Q: An exposed protein strand offers backbone groups that need hydrogen-bond partners, flanked by side chains that may be oily, polar or charged. How can a small binder satisfy both? The target is a galactose-binding lectin l-1-like protein from the smelt family, Osmeridae, possibly just one domain of it.

Target: MQHVEVRNFSFNAGQVMNVTGVPNQNGDRFSINVGHSVDDIALQIDVRFNFDNSSKQVFFNSCRSGNWHKDHQIAKTFPFDYDKKFKVSITFTKEQFSVTLPDESKYQFPNRHGYGKYNFIFLANKVTTHGIEIIYTNQDGLKTIHFRSPNIFWLLIGF

Starting 69-residue minibinder: MIIFELDNGSIAEVTLEEVDGKLEASSTMDSVDDYTSVDVELIDGGNILRISFFYKDELDFEVFIFLND

Structure prediction before any mutation:
């Protein structure tokens, strides 16, 4: 199990985060998490191969002070496979997150915490992280692609 | 090798290698200014790689990589 934490960095509303990785063979689940701590998660993307009575489902939820919200959302597709590289894209406003899954399906999820900035990103459980990249867009468009090789963890961090 | 490109254009390279049977971490920084730097440390008995980024001698953000799951 690979666990990666990015602490005290700045993910701001309007920026796009791309997360790339590979689900570990025979893993039960993995998650991509955006928030302020391990106990304060504004968005968890929980990819369940076989976990908590779920088979091949993607869950979205939030957690405040260690308490998971009662209302989760479930994606309509499951575009993940063991040992297959994925890319997930995340952006947000103070009102909602927008998540793009590897099959280009898109989901809106309420920004229940309501912040315009999150400073804690982590991936947990049965995943090998390949990269976390934040793409800055000015008012008129996108700008920079930062890039990794298959066997190198690579991260773009703003400051 | 782990490569970080910062939004100011600075590039850090972090390397893990085995030297005399021990894991060692090292880093280089190609900074666009005199204020951007990186430090690396193996902690928790070599189980965690800590990568710390500084701006104007202040800690800015950190990346923790858990090497043994």
């Amino acid at each position: 199990m690979q666990h990666v934490e990015v602490r005290n960095f700045s993910f701001n509303a309007g920026q796009v985060m791309n997360v790339t990785g590979v689900p570990n063979q025979n893993g039960d689940r993995f998650s991509i998490n955006v928030g302020h701590s391990v106990d304060d998660i504004a968005l968890q993307i929980d990819v369940r191969f076989n976990f908590d009575n779920s088979s091949k489902q993607v869950f979205f939820n939030s957690c405040r002070s260690g308490n998971w919200h009662k209302d989760h959302q479930i994606a309509k597709t499951f575009p993940f496979d063991y040992d297959k590289k994925f890319k997930v894209s995340i952006t947000f406003t103070k009102e909602q997150f927008s998540v793009t899954l590897p099959d280009e399906s898109k989901y809106q999820f309420p920004n229940r915490h309501g912040y315009g900035k999150y400073n804690f990103i982590f991936l947990a459980n049965k995943v090998t992280t390949h990269g976390i990249e934040i793409i800055y867009t000015n008012q008129d468009g996108l700008k920079t692609i930062h890039f990794r090789s298959p066997n190198i963890f690579w991260l773009l961090i703003g400051f | 090798m782990i490569i970080f490109e910062l939004d100011n254009g600075s590039i850090a390279e972090v390397t893990l290698e085995e030297v005399d049977g021990k894991l060692e971490a090292s880093s280089t920084m190609d900074s666009v200014d005199d204020y951007t730097s990186v430090d690396v440390e193996l902690i928790d008995g070599g189980n965690i790689l800590r990568i710390s980024f500084f701006y104007k001698d202040e800690l800015d953000f950190e990346v923790f990589i858990f090497l043994n799951d």

A: The starting design lays its sixth strand alongside the target's, pairing binder Glu62, Phe64 and Phe66 with the backbone of target Arg7, Glu5 and His3. Every structure and binding outcome here is computed, and none is measured. Each candidate carries mutations in the binder and is compared with the baseline, the best design so far.

Q: Phenylalanine 61 to asparagine: keep or toss, binding-wise?

A: Toss; predicted binding worsens sharply. Phe61, on the sixth strand, rests against target Asn8 and Phe9, and with asparagine no reliable complex emerges. A small polar amide probably cannot replace the ring's nonpolar surface.

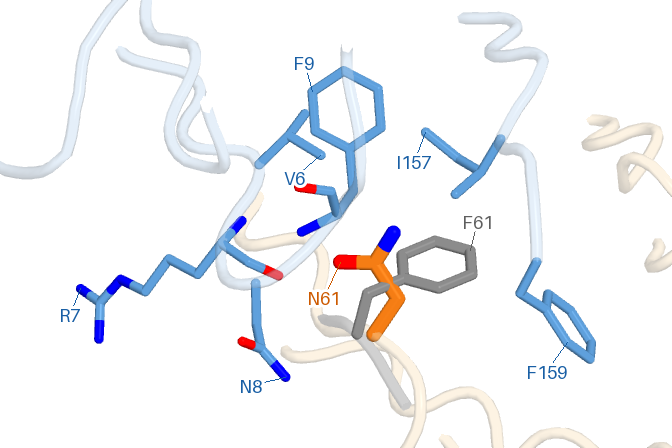
Phenylalanine 61 to asparagine, overlaid on the earlier pose near target Asn8 and Phe9, with the old side chain gray, the new orange and target residues blue. Only one of the repeated predictions is pictured each time, with dashes for its possible hydrogen bonds; the text follows the consensus of the predictions, so the two can differ.

Q: Evaluate isoleucine 3 to glutamate: better binder, worse binder, or equivalent?

A: Better binder, as predicted. Ile3, on the first strand, has no consistent partner. Glu3 forms a salt bridge and a backbone hydrogen bond with target Arg148, so the opposite charges plausibly help secure this strand. This becomes the baseline.

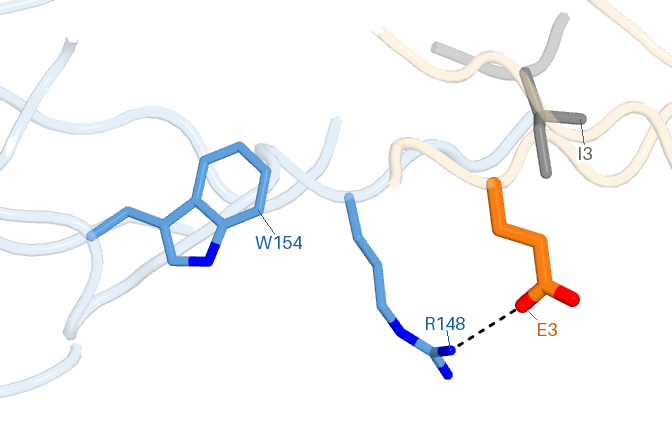
Isoleucine 3 to glutamate, with target Arg148 and Trp154.

Q: Gain, loss or no change from glutamate 5 to lysine?

A: A large predicted loss. This first-strand position trades its backbone hydrogen bond with target His146 for one with Thr144. Reversing the charge may push the strands out of their preferred alignment.

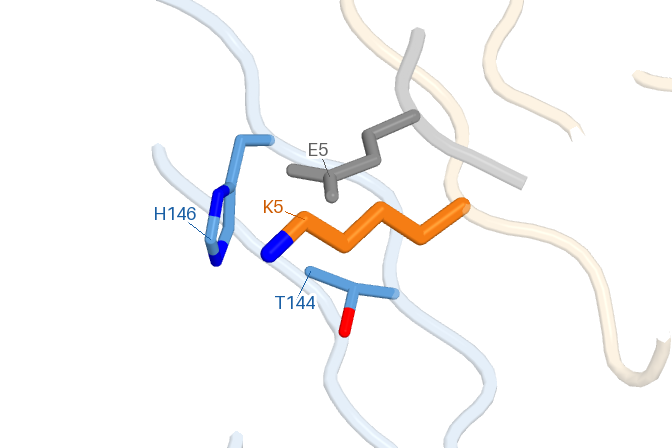
Glutamate 5 to lysine, with target Thr144 and His146.

Q: Glutamate 5 to lysine together with phenylalanine 66 to tyrosine: keep or toss?

A: Toss; modelled binding is far worse. Tyr66 retains the old contacts with target His3 and Glu5, but the binder shifts. Lys5 again pairs with target Thr144, and lies near the similarly charged Arg148. Binder Glu3 picks up the backbone of target His146, while binder Phe4 leaves target Phe147. Lysine alone is already costly, so this says little about tyrosine.

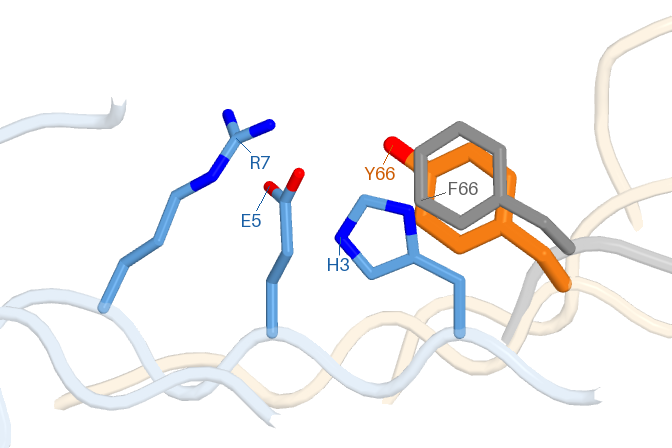
Phenylalanine 66 to tyrosine, with target His3, Glu5 and Arg7.

Q: Evaluate aspartate 7 to serine: better, worse or equivalent?

A: About equivalent in the prediction. This loop position still leans on target Lys143 and adds a backbone hydrogen bond with Thr144, while binder Leu67 meets target Trp154. The extra contacts bring no clear benefit, and the baseline retains Asp7.

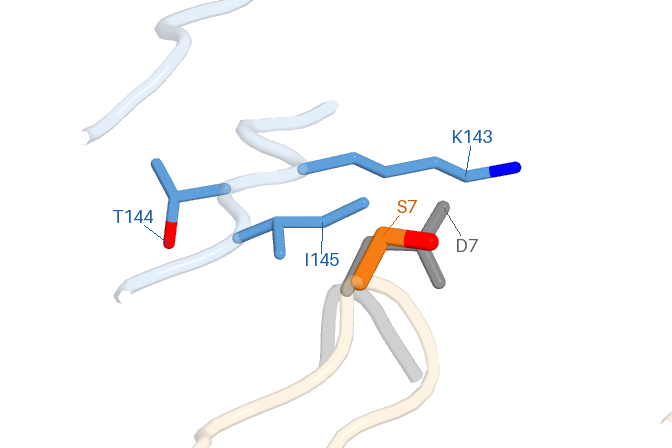
Aspartate 7 to serine, with target Lys143, Thr144 and Ile145.

Q: Gain, loss or no change from phenylalanine 61 to glutamine plus aspartate 69 to serine?

A: A large predicted loss, with no dependable docking arrangement. In the baseline, Phe61 lies against target Phe9 and Ile145, whereas the terminal Asp69 only grazes target Met1, Gln2 and His3. Another amide in place of the ring is the likelier cause, though serine may contribute.

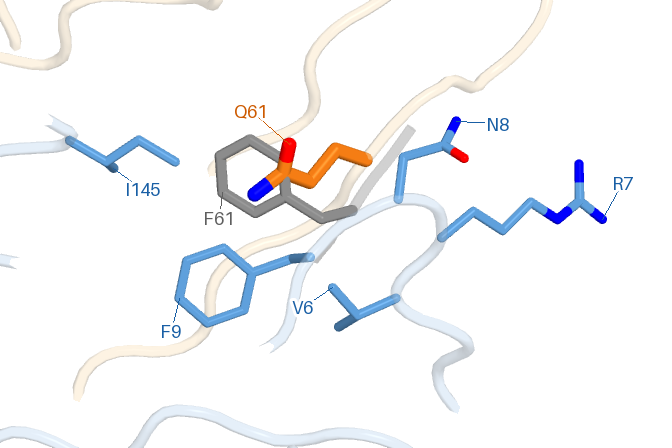
Phenylalanine 61 to glutamine, with target Asn8, Phe9 and Ile145.

Q: Leucine 6 to phenylalanine: keep or toss?

A: Either; predicted binding is about the same. Leu6, on the first strand, brushes target Thr144 and Ile145. The binder repositions, and Phe6 brushes Lys143 and Thr144. The larger ring apparently finds no pocket to fill, and Leu6 stays.

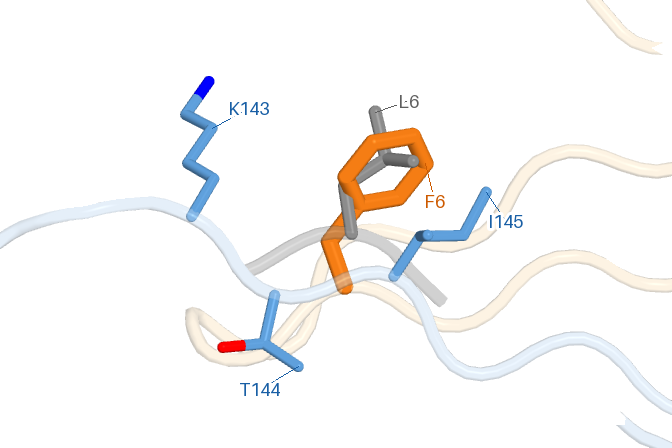
Leucine 6 to phenylalanine, with target Lys143, Thr144 and Ile145.

Q: Evaluate glutamate 3 to lysine with aspartate 69 to threonine.

A: A far worse binder by prediction, with no trustworthy pose. The pair removes the carboxylate that bridges to target Arg148 and alters the lightly attached tail. Repulsion between lysine and arginine is a reasonable explanation, but the two mutations are not separated.

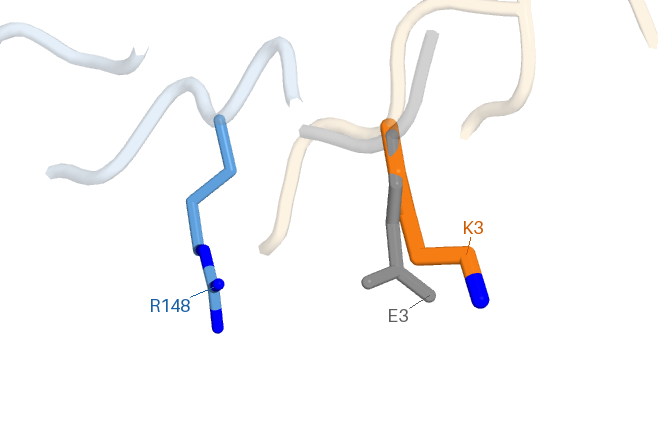
Glutamate 3 to lysine, with target Arg148.

Q: Gain, loss or no change from aspartate 7 to asparagine and phenylalanine 66 to glycine?

A: A large computed loss. Asn7 makes only glancing contact with target Lys143. Gly66 preserves the backbone bond to target His3 but has no side chain to cover His3 and Glu5. Glycine also tends to destabilize strands, and serine is tolerated at 7, so suspicion falls on glycine without proof.

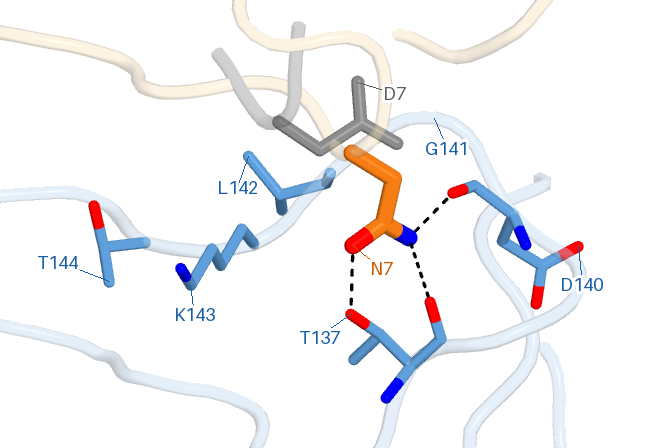
Aspartate 7 to asparagine, with target Leu142, Lys143 and Thr144.

Q: Leucine 16 to methionine and phenylalanine 64 to glutamine: keep or toss?

A: Either; expected binding hardly changes. On the second strand, Met16 reaches target Ile157, where leucine has no regular contact. Gln64 still pairs with the backbone of target Glu5 and lies against Arg7, and binder Ile65 meets target Val4. Position 64 seems not to require a ring. The baseline stands.

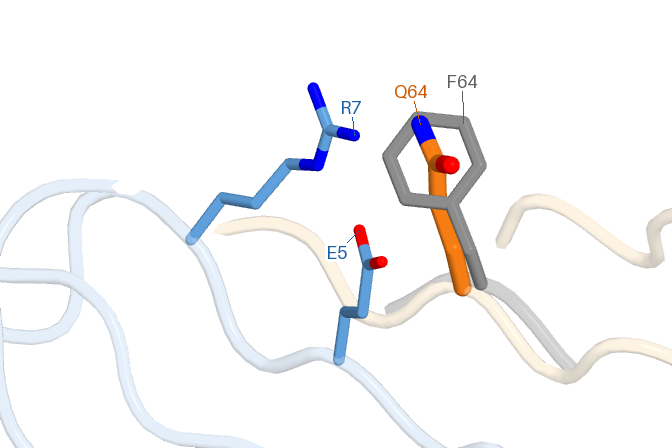
Phenylalanine 64 to glutamine, with target Glu5 and Arg7.

Q: Evaluate aspartate 69 to asparagine: better, worse or equivalent?

A: Worse, according to the prediction. The tail loses its faint contact with target Met1, Gln2 and His3, and the binder settles differently. The negative charge may matter, but such light contacts do not explain the result well.

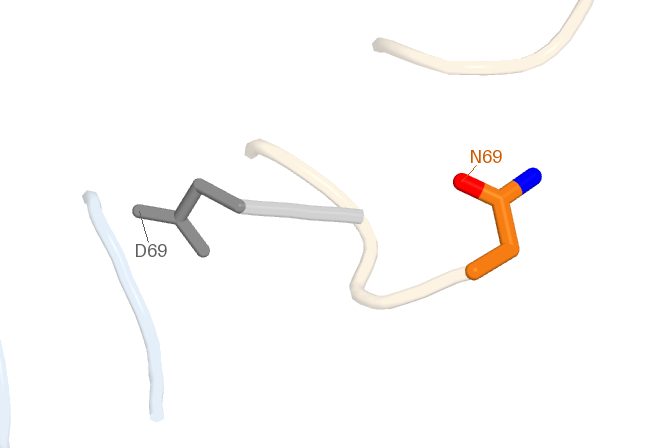
Aspartate 69 to asparagine, with the old binder overlaid on the new pose and no target residue close enough to draw.

Q: Gain, loss or no change from phenylalanine 64 to leucine with phenylalanine 66 to tyrosine?

A: A predicted gain. Both sixth-strand positions preserve their backbone bonds and packing, Leu64 against target Arg7 and Tyr66 against His3 and Glu5. Tyr66 adds a hydrogen bond to target Glu5, and binder Glu62 now rests against target Arg7. A hydroxyl suits a neighboring carboxylate, although neither mutation can take sole credit. Both enter the baseline.

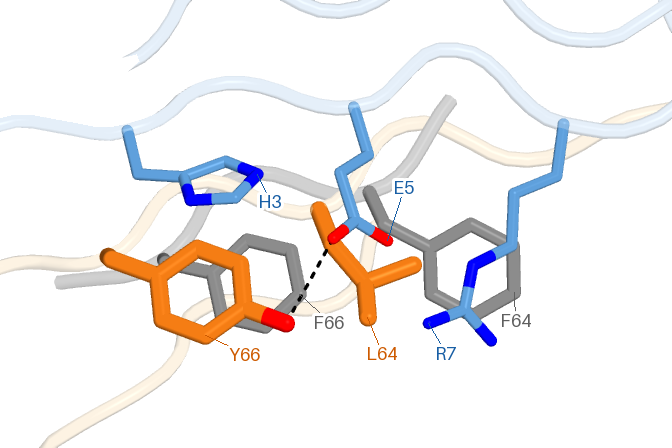
Phenylalanine 64 to leucine and phenylalanine 66 to tyrosine, with target His3, Glu5 and Arg7.

Q: Isoleucine 65 to arginine: keep or toss?

A: Toss; predicted binding worsens. Ile65 just skims target His3, while Arg65 reaches target Phe159 and the pose moves. A long, charged side chain may fit this largely nonpolar side of the sixth strand less well than compact, strand-favoring isoleucine.

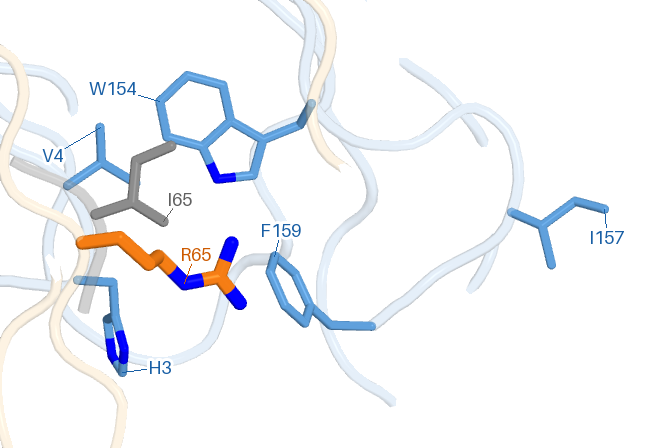
Isoleucine 65 to arginine, with target His3, Val4, Trp154 and Phe159.

Q: Evaluate methionine 1 to proline combined with isoleucine 65 to arginine.

A: A far worse binder in the model. The binder's first residue stays peripheral, grazing target Pro150 and Phe153 instead of Asn151 and Phe153. Arg65 now hydrogen-bonds to target Gln2 and lies against Trp154. Arginine is unfavorable by itself, but these contacts do not explain the larger drop.

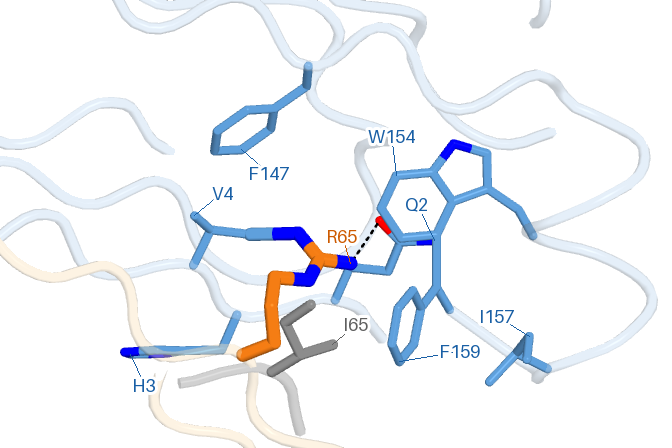
Isoleucine 65 to arginine, with target Gln2, His3 and Trp154.

Q: Gain, loss or no change from glutamate 5 to lysine plus aspartate 69 to asparagine?

A: A large predicted loss, and the binder cannot be placed with confidence. In this baseline, Glu5 pairs with the backbone of target Phe147, and Asp69 brushes target Met1. Each mutation is unfavorable alone on the previous baseline, and both make the binder less negative, which may suit this site poorly.

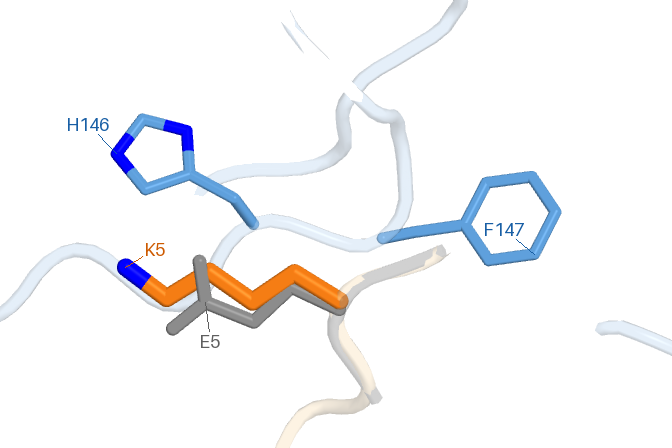
Glutamate 5 to lysine, overlaid on the earlier pose, with target His146 and Phe147.

Q: Methionine 1 to proline and phenylalanine 4 to leucine: keep or toss?

A: Toss; computed binding worsens. Pro1 only skims target Ile152 and Phe153. Leu4 still meets target Phe147, but offers less surface than a ring. Binder Glu5 gains a salt bridge with target Arg148, while binder Glu62 loses its packing on target Arg7. Poorer aromatic packing could be responsible, though leucine is not tested alone.

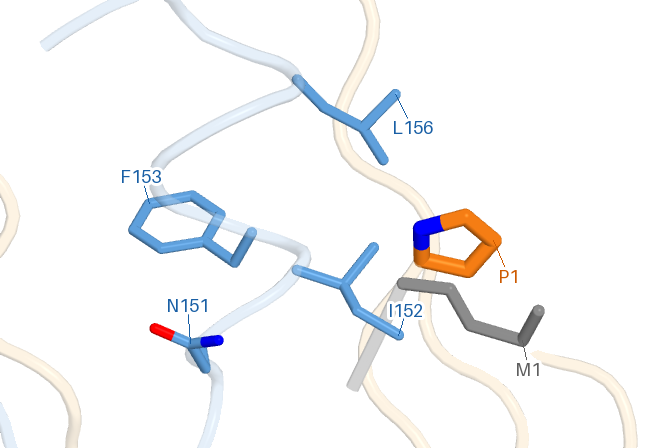
Methionine 1 to proline, with target Asn151, Ile152 and Phe153.

Q: Evaluate methionine 1 to proline with leucine 67 to lysine.

A: A better binder, by prediction. Pro1 merely brushes target Pro150. In the binder's closing loop, Leu67 has no lasting contact, whereas Lys67 lies against target Gly158 and Phe159. Binder Asn68 gains a backbone bond to Gly158, and binder Leu16 packs against target Trp154 and Ile157.

Lysine's hydrocarbon stem can cover a nonpolar surface while its charge stays in water, which may help hold the target's tail. Its effect is not isolated from proline's, and both join the baseline.

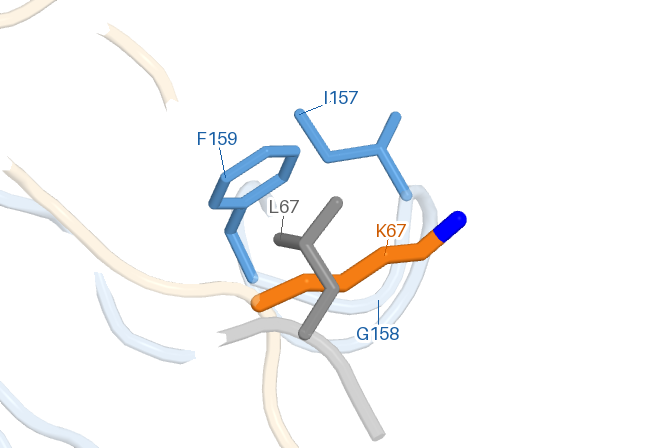
Leucine 67 to lysine, with target Ile157, Gly158 and Phe159.

Q: Gain, loss or no change from proline 1 to tyrosine and leucine 16 to methionine?

A: A large predicted loss. Tyr1 lies against target Arg148. Leu16 nestles among target Phe153, Trp154, Ile157 and Phe159, and methionine holds all but Phe153. Binder Asn68 also loses its hydrogen bond to the backbone of target Phe159. Methionine is tolerated in an earlier pair, so either this newly engaged cluster is more selective or tyrosine is disruptive.

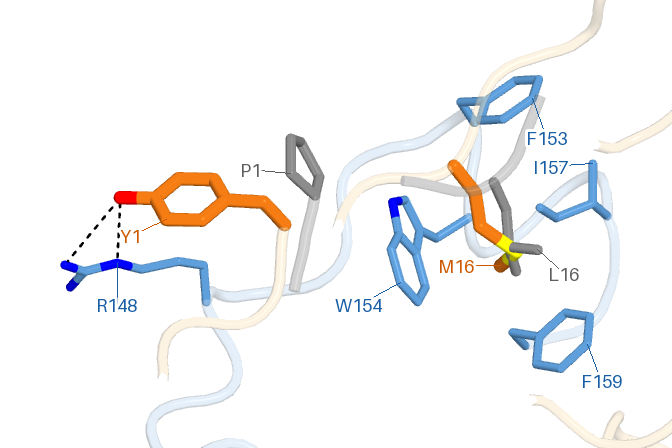
Proline 1 to tyrosine and leucine 16 to methionine, with target Arg148, Phe153, Trp154, Ile157 and Phe159.

Q: Glutamate 62 to leucine: keep or toss?

A: Toss; predicted binding falls steeply, and no convincing complex forms. Glu62 pairs with the backbone of target Arg7. Leucine could in principle make that bond too, so the loss may reflect removing a negative charge near the arginine, although the baseline shows no salt bridge there.

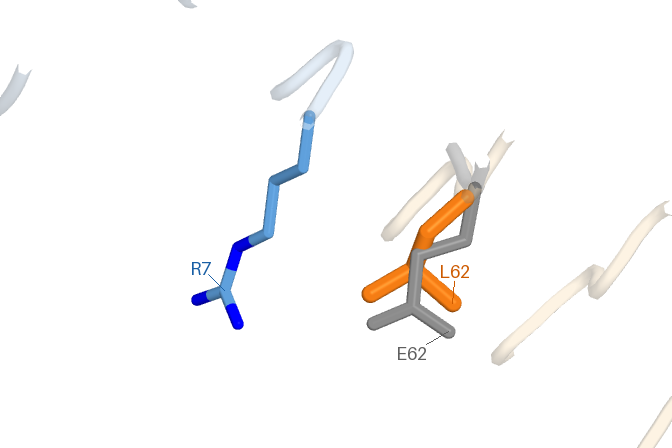
Glutamate 62 to leucine, overlaid on the earlier pose, with target Arg7.

Q: Which design comes out best overall?

A: The one carrying isoleucine 3 to glutamate, phenylalanine 64 to leucine, phenylalanine 66 to tyrosine, methionine 1 to proline and leucine 67 to lysine. It is predicted to bind far better than the start, with a confidently modelled interface.

Its sequence: PIEFELDNGSIAEVTLEEVDGKLEASSTMDSVDDYTSVDVELIDGGNILRISFFYKDELDFEVLIYKND

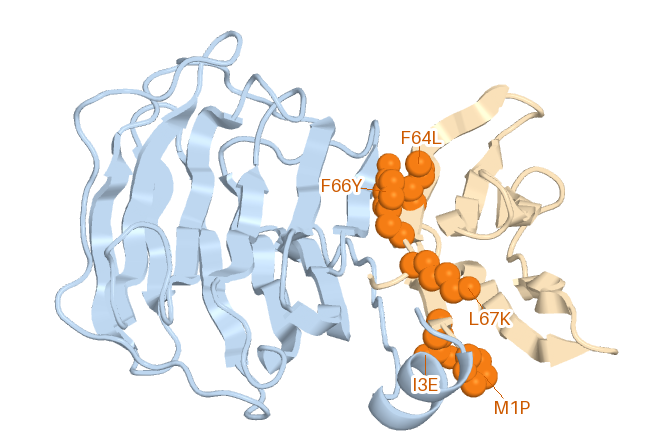
The whole final complex, with the target pale blue, the binder pale orange and side chains that differ from the start as orange spheres.

Q: What does this target want from a binder?

A: The predictions favor a strand that pairs with the backbone of target His3, Glu5 and Arg7 through binder positions 66, 64 and 62. Tyrosine suits 66, where it can both pack and hydrogen-bond, and glutamate suits 62. Position 64 appears more permissive, with leucine in the best design.

They also favor nonpolar packing: binder Phe61 against target Phe9 and Ile145, Val63 against target Val6, Ile65 against target Val4 and Phe147, and Phe4 against that same Phe147. Binder Ile2, Leu16, Leu23 and Leu49 gather around the target's aromatic end, including Trp154 and Phe159, while binder Lys67 and Asn68 hold its final residues. Acidic side chains are preferred at binder positions 3 and 5, near target Arg148, and apparently at 69.

The predictions argue against amides at 61, leucine at 62, arginine at 65 and lysine at 5. Lysine at 3 and glycine at 66 are suspect too, though each appears only alongside another mutation.